The target is a phage tail protein from an unclassified Campylobacter, possibly a single domain of it.

Target sequence: MATQRVKNISYLARVELDLSEAEVSGDIFIIPSGAEILALNVEVAEAGDAGLKIDLGLNDSAEFFANDLTIDILGNHASSVVTTSTKESLINYTLSTNATQGKLIFRLHYFLPSEILAEY

Starting binder sequence: GNYNYKIINIIMAGGILSVFFKNKDGEDGLLAIFFYDDDTYMAVFGSAEMPEPDYYEITLDKSYEEYKNDRELIIELVKELIEEYEIV

Every structure here is computed, and every statement about binding is inferred from those structures rather than measured.

## Round 1: Position 29

What happens when the binder's Gly29, in its third strand, changes to Ala?

Prediction: The variant ranks worse, and the starting binder remains the working design. Gly29 only grazes the target's Leu12, and with Ala the model cannot place the binder reliably. There may be little room for even a methyl group, or the strand may need glycine's backbone freedom.

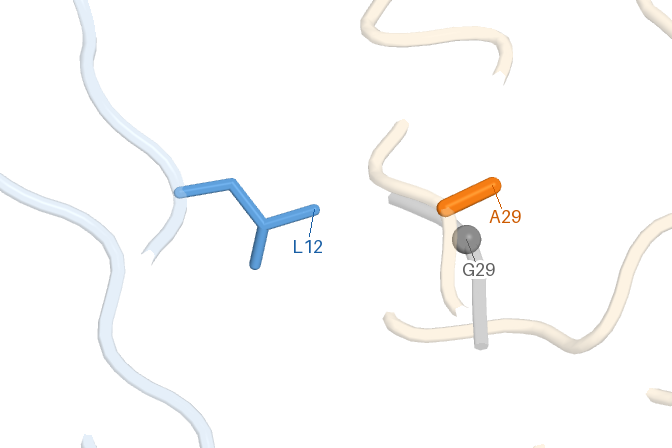
Gly29 to Ala near the target's Leu12, with old side chains in gray, new ones in orange and target residues in blue. The close-ups each come from a single predicted structure, whose polar contacts are dashed; some don't hold up in repeat predictions, and the text doesn't count them.

## Round 2: Positions 16 and 80

How does the binder fare with Ile16 to Val in its second strand, together with Glu80 to Asp in its second helix?

Prediction: It is predicted to bind better and becomes the working design. Val16 is a carbon smaller than Ile but keeps the hydrophobic contact with the target's Leu38. Neither acid at binder position 80 touches the target consistently. The contacts do not explain the gain, and neither substitution can be credited alone.

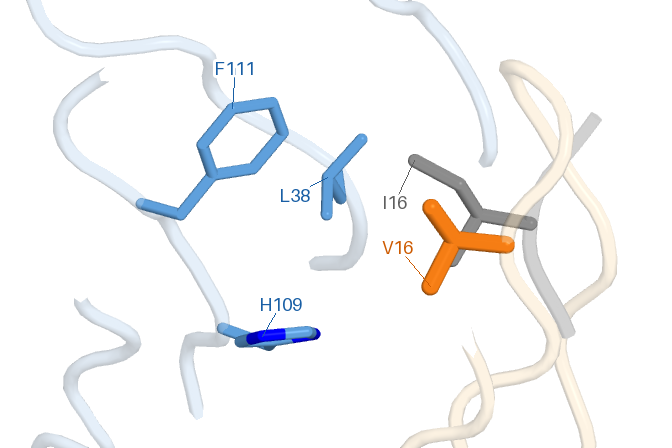
Ile16 to Val, with the target's Leu38, His109 and Phe111.

## Round 3: Position 34

What does Phe34 to Trp do in the binder's third strand?

Prediction: Binding is less likely, by the model, so Phe34 stays. Both rings rest against the target's His109 and Phe111, a natural setting for an aromatic side chain. The larger indole finds no new partner and may fit less comfortably, though the contacts alone do not show why.

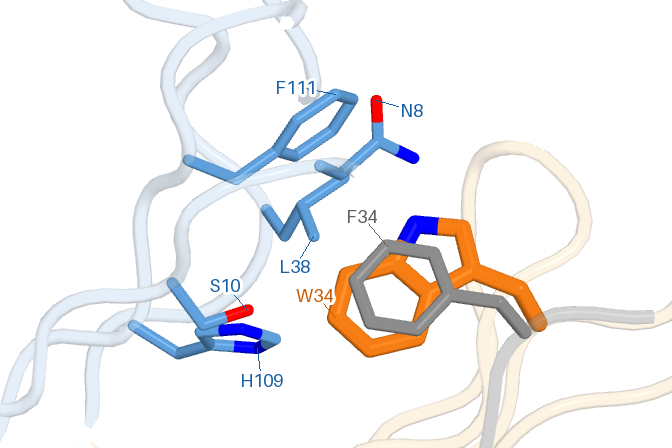
Phe34 to Trp, with the target's Asn8, Ser10, Leu38, His109 and Phe111.

## Round 4: Position 48

Ala48 sits in a binder loop. What follows from Ala48 to Pro?

Prediction: The design ranks worse and is set aside. Ala48 lies against the target's Leu12, whereas Pro48 has no lasting contact with the target. Proline restricts the backbone, which plausibly draws the loop away from a small hydrophobic contact.

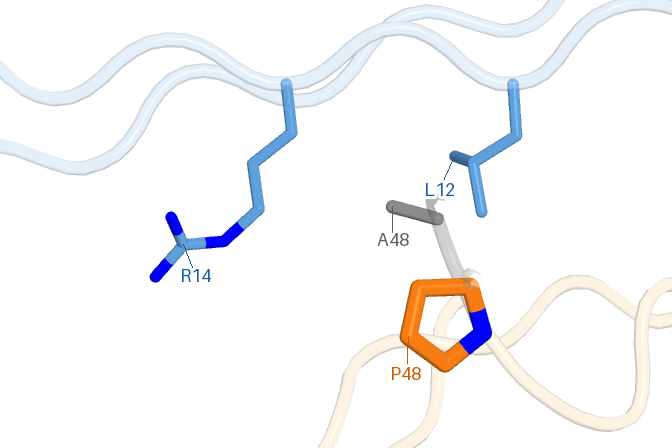
Ala48 to Pro, beside the target's Leu12 and Arg14.

## Round 5: Position 45

In the binder's fourth strand, what is the effect of Phe45 to Glu?

Prediction: This version is predicted to bind far worse, and Phe45 is kept. The phenyl ring covers the target's strand at Ser10, Tyr11 and Leu12. With Glu, no dependable arrangement of the two chains emerges. The patch appears to suit a flat, nonpolar ring of this size, and a flexible, charged side chain is a poor copy of one.

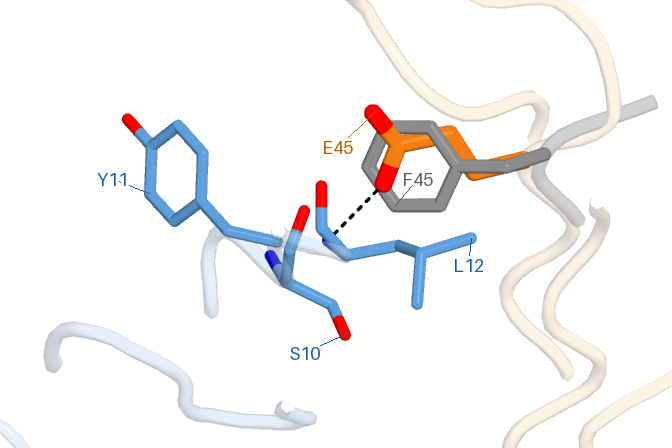
Phe45 to Glu, against the target's Ser10, Tyr11 and Leu12.

## Round 6: Positions 8 and 30

Suppose the binder takes Ile8 to Leu in its first strand and Leu30 to Phe in its third. Where does it rank?

Prediction: It ranks far worse, and both substitutions are dropped. Ile8 normally leans on the target's Arg107, while Leu30 meets the target's Leu12 and His109. The variant's position on the target is uncertain. Both replacements are hydrophobic, so shape is a likely issue, but the pair does not reveal which is responsible.

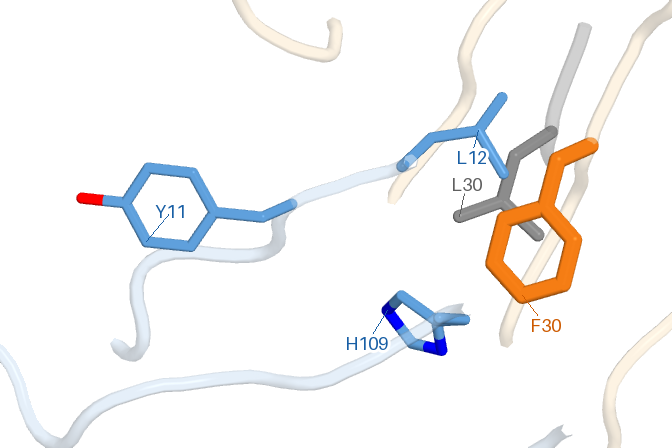
Leu30 to Phe, with the target's Tyr11, Leu12 and His109.

## Round 7: Positions 20 and 53

What comes of pairing Phe20 to Asn, in the binder's second strand, with Pro53 to Leu in a loop?

Prediction: The pair is far less likely to bind, by the model, and is discarded. Phe20 nestles among the target's Leu12, Ala39, Asn41, Arg107, Leu108 and His109, whereas Pro53 just brushes the target's Ser10. The model finds no convincing complex for the variant. A small, polar Asn would probably fill the ring's place poorly, but the loop substitution could also account for the result.

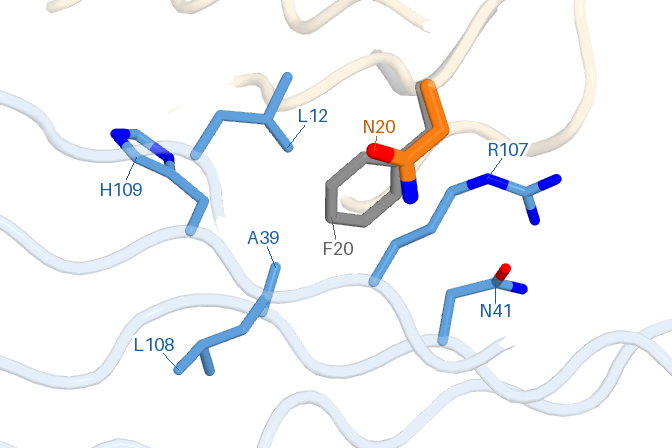
Phe20 to Asn, with the variant laid onto the earlier design's pose among the target's Leu12, Ala39, Asn41, Arg107, Leu108 and His109.

## Round 8: Position 30

How does the binder respond to Leu30 to Ile alone?

Prediction: It ranks far worse, so Leu30 stays. Leucine's fit against the target's Leu12 and His109 gives way to an uncertain docking. The two side chains have identical atoms, but Ile branches closer to the backbone. This site therefore seems to select for shape as well as hydrophobicity.

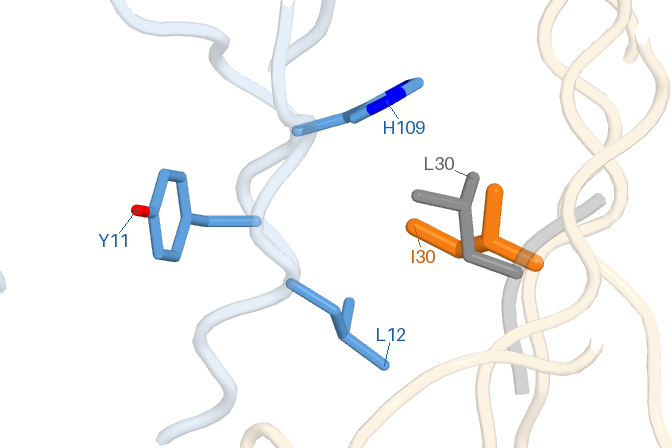
Leu30 to Ile, near the target's Tyr11, Leu12 and His109.

## Round 9: Position 45

And what of Phe45 to Trp in the binder?

Prediction: The variant is predicted to bind far worse and is not kept. Phe lies across the target's Ser10, Tyr11 and Leu12, but with Trp the model does not settle on a binding mode. Aromatic character alone is evidently insufficient, perhaps because the fused rings are too broad for the space.

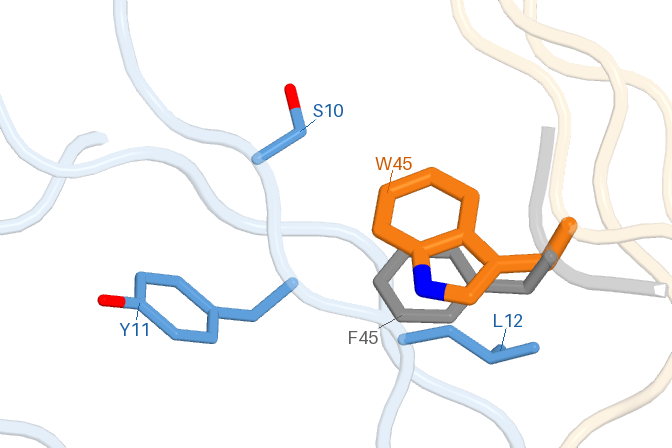
Phe45 to Trp, over the target's Ser10, Tyr11 and Leu12.

## Round 10: Position 8

Where does Ile8 to His leave the binder?

Prediction: It ranks far worse than the working design, which keeps Ile8. Isoleucine offers a nonpolar surface to the target's Arg107, whose side chain has a hydrocarbon stretch beneath its charged tip. With His, the complex is poorly defined. Ile branches at its first side-chain carbon, a shape that favors strands, so it may also support the binder's own sheet.

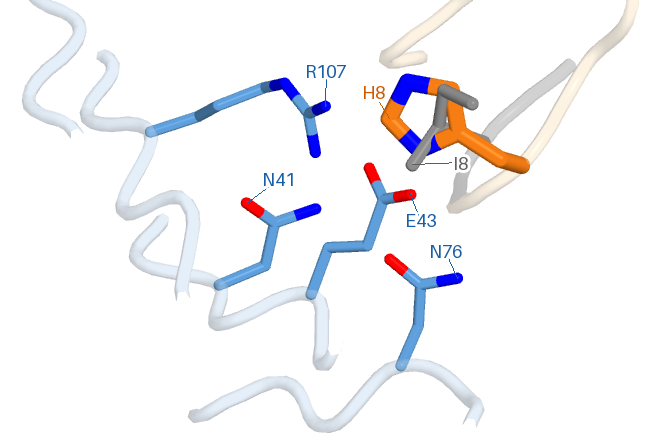
Ile8 to His, with the target's Asn41, Glu43, Asn76 and Arg107.

## Round 11: Position 45

What does the model make of the binder's Phe45 to Arg?

Prediction: Binding becomes far less likely, and Phe45 is again retained. The ring's contact with the target's Ser10, Tyr11 and Leu12 has no reliable counterpart in the variant. Both charges and a larger aromatic have now fared badly here, which points to a need for a nonpolar group of about phenylalanine's size.

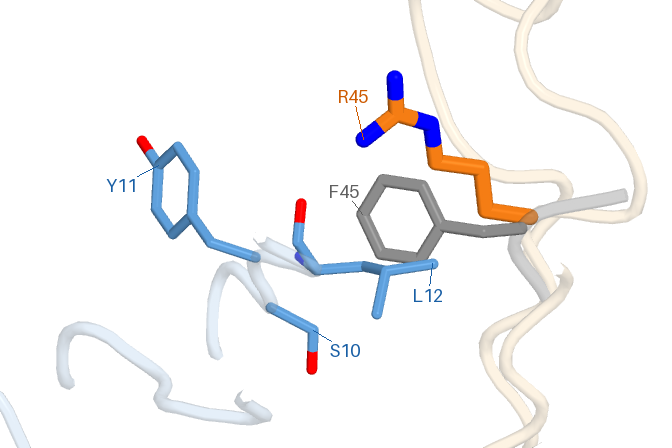
Phe45 to Arg, with the variant superimposed on the earlier design's pose by the target's Ser10, Tyr11 and Leu12.

## Round 12: Positions 28 and 48

What happens with Asp28 to Asn in the binder's third strand, plus Ala48 to Ser in the loop?

Prediction: The combination ranks far worse and is abandoned. Asp28 forms salt bridges with the target's Arg14 and Arg107, and Ala48 touches the target's Leu12. The variant cannot be placed with any assurance. Asn keeps Asp's shape but loses its charge, while Ser adds a hydroxyl at a nonpolar contact, and either could contribute.

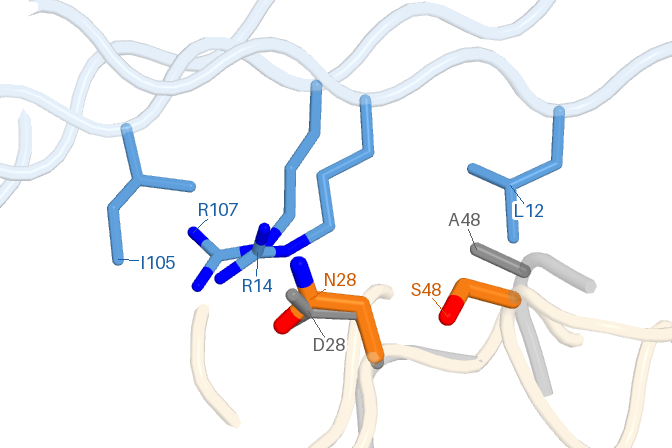
Asp28 to Asn and Ala48 to Ser, with the variant laid onto the earlier design's pose near the target's Leu12, Arg14, Ile105 and Arg107.

## Round 13: Position 40

Thr40 belongs to a binder loop. What does Thr40 to Ser bring?

Prediction: The variant is predicted to bind better and takes over as the working design, with Ser40 joining Val16 and Asp80. Neither Thr nor Ser makes a consistent contact with the target, so the contacts offer no explanation. Removing a methyl group might ease the loop's conformation, but that is conjecture.

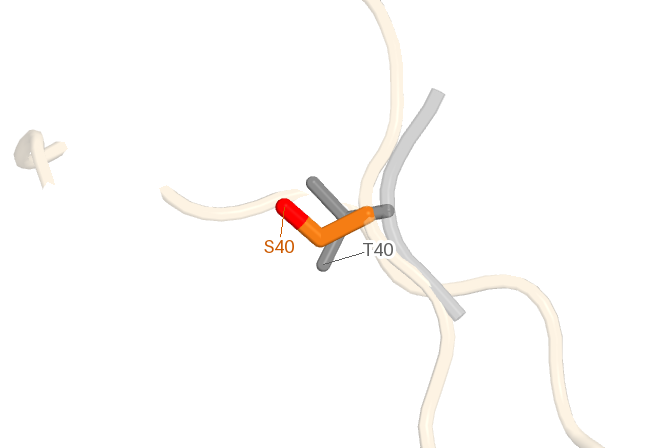
Thr40 to Ser, with no target residue close enough to be drawn.

## Round 14: Position 28

How does the binder's Asp28 to Tyr compare?

Prediction: It is far less likely to bind, by the model, and Asp28 stays. In place of the complex with salt bridges to the target's Arg14 and Arg107, the model gives no trustworthy arrangement. Tyrosine can stack against arginine, but it is bulky and neutral. With this substitution made alone, the result suggests that the arginines favor a compact acid.

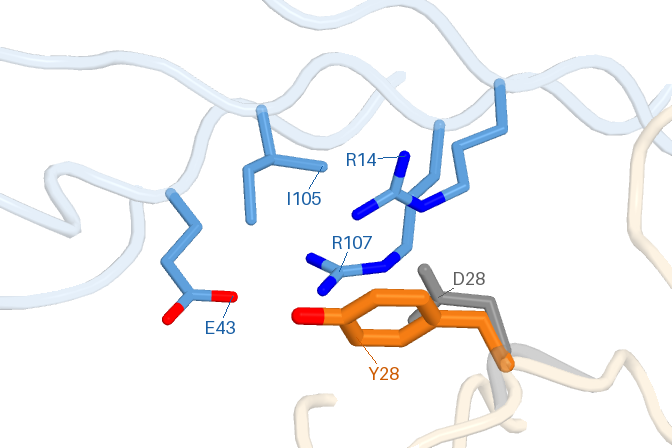
Asp28 to Tyr, with the variant overlaid on the earlier design's pose beside the target's Arg14, Glu43, Ile105 and Arg107.

## Round 15: Positions 28 and 36

What if the binder carries Asp28 to Glu along with Tyr36 to His, in a loop?

Prediction: That design ranks far worse, and neither substitution is kept. Asp28 pairs with the target's Arg14 and Arg107, while Tyr36 only skims the target's Asn8. How the variant would sit is unresolved. Glu preserves the charge but extends it by a carbon, which could spoil the salt-bridge geometry, although His36 may equally be the cause.

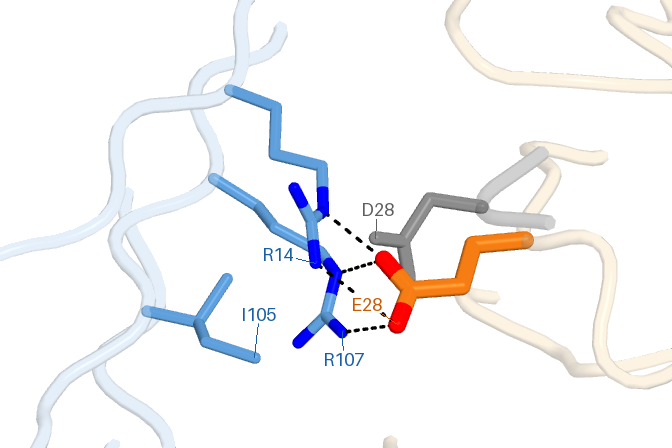
Asp28 to Glu, with the target's Arg14, Ile105 and Arg107.

## Round 16: Position 13

In the binder's first strand, what is the result of Ala13 to Met?

Prediction: The variant is predicted to bind far worse, so Ala13 remains. Alanine touches the target's Ser80, and methionine keeps that contact while also reaching the target's Val82. An added contact is thus no guarantee of improvement. The long side chain may crowd this target loop, but the contacts do not establish that.

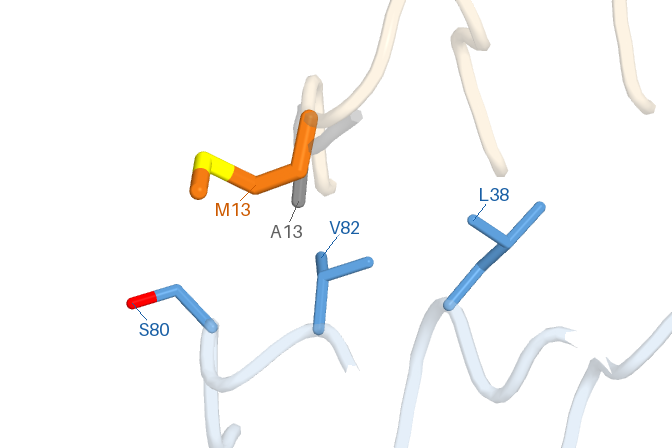
Ala13 to Met, near the target's Leu38, Ser80 and Val82.

## Round 17: Positions 30 and 45

How do the binder's Leu30 to Ile and Phe45 to His fare together?

Prediction: They rank far worse, leaving the working design unchanged. Leu30 and Phe45 both contact the target's Leu12, with Leu30 also meeting His109 and Phe45 covering Ser10 and Tyr11. The variant has no well-defined place on the target. Ile30 alone already gave a large drop, so this round says little about the smaller, more polar ring of His45.

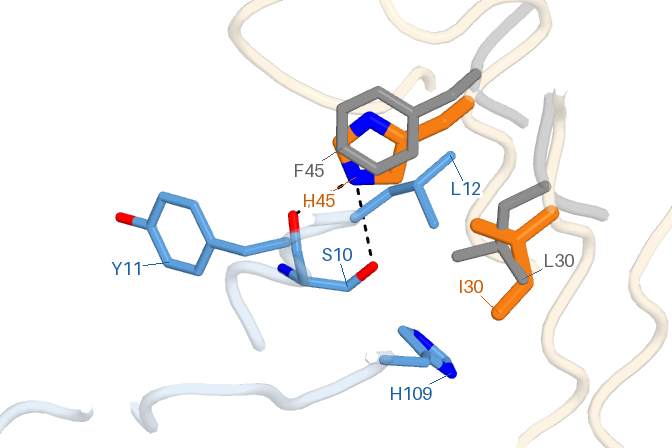
Phe45 to His and Leu30 to Ile, with the target's Ser10, Tyr11, Leu12 and His109.

## Round 18: Position 53

What does the binder's Pro53 to Leu do by itself?

Prediction: It makes binding far less likely, by the model, and Pro53 is kept. Proline has only a glancing contact with the target's Ser10, yet with Leu the docking becomes unreliable. Its rigidity may shape the loop between the strands bearing the binder's Phe45 and Tyr55. Because Leu53 alone causes a large drop, the loss in round 7 cannot be assigned to Asn20.

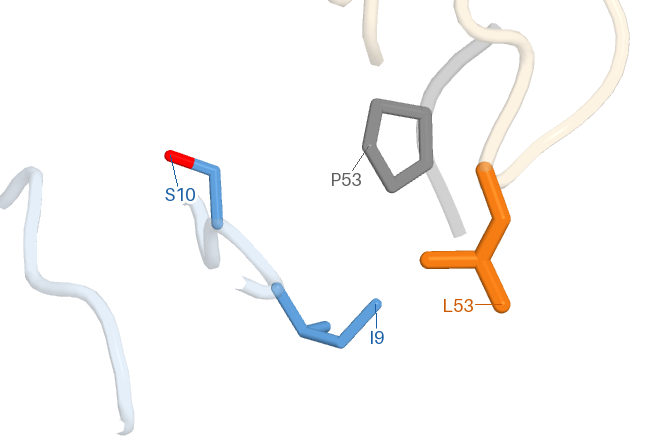
Pro53 to Leu, beside the target's Ile9 and Ser10.

## Round 19: Position 9

What follows from Asn9 to Gln in the binder's first strand?

Prediction: The variant ranks better and becomes the working design. Asn9 makes a hydrogen bond to the target's Asn41. Gln9 preserves it and also settles against both Asn41 and the target's Ala78. The extra carbon seems to let the side chain cover more surface without giving up its polar partner.

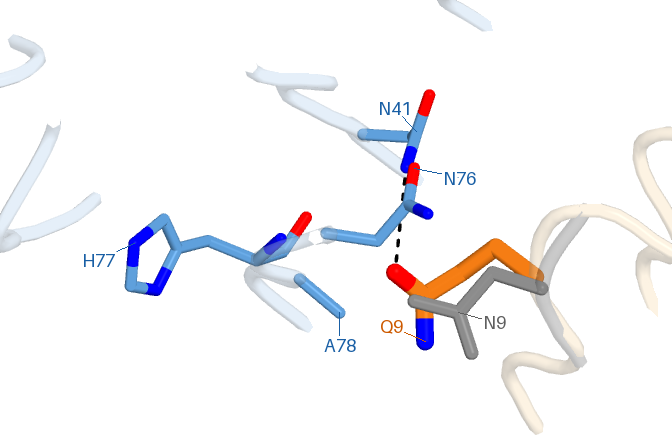
Asn9 to Gln, with the target's Asn41, Asn76, His77 and Ala78.

## What the target favors

The best design overall is the one from round 19, carrying Asn9 to Gln, Ile16 to Val, Thr40 to Ser and Glu80 to Asp. It ranks far better than the starting binder, and its interface is predicted with confidence.

Final binder sequence: GNYNYKIIQIIMAGGVLSVFFKNKDGEDGLLAIFFYDDDSYMAVFGSAEMPEPDYYEITLDKSYEEYKNDRELIIELVKDLIEEYEIV

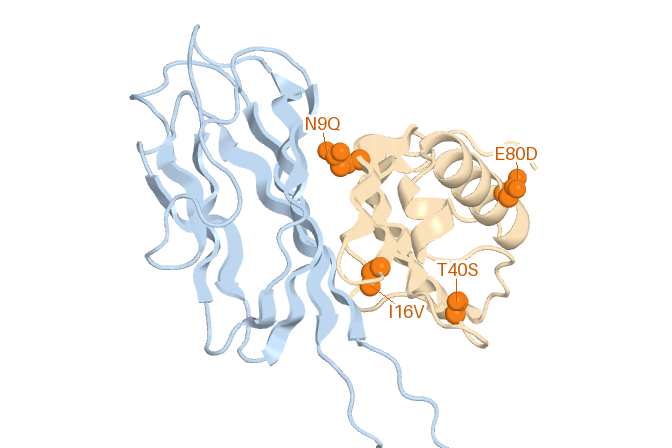
The whole final complex, with the target in pale blue, the binder in pale orange and the side chains that differ from the start as orange spheres.

The predictions favor a binder sheet that presents closely fitted nonpolar side chains to the target's strands. Around the target's Leu12 and His109, they favor Phe at binder position 45, Leu at 30, Phe at 34 and Ala at 48. The binder's Phe20 sits centrally, although it is never changed alone. Binder residues Ile8, Ile11 and Val16 extend this surface to the target's Arg107, Ala39 and Leu38, respectively.

For polar contacts, the model favors a short acid at binder position 28, facing the target's Arg14 and Arg107, and Gln at position 9, facing the target's Asn41. The final model also has hydrogen bonds from the binder's Ser18 to the target's His109, and from the binder's Tyr41 and Tyr55 to the target's backbone at Asn8, with Tyr55 also bonding to that of Ser10. These binder positions are untested.

The predictions disfavor extra bulk at binder positions 13, 29, 34 and 45, either charge at 45, altered branching at 30, His at 8 and a bulky neutral ring at 28. In the loops, they favor keeping proline at 53 and avoiding it at 48. The improvements they support all come from conservative substitutions that leave the main contacts in place.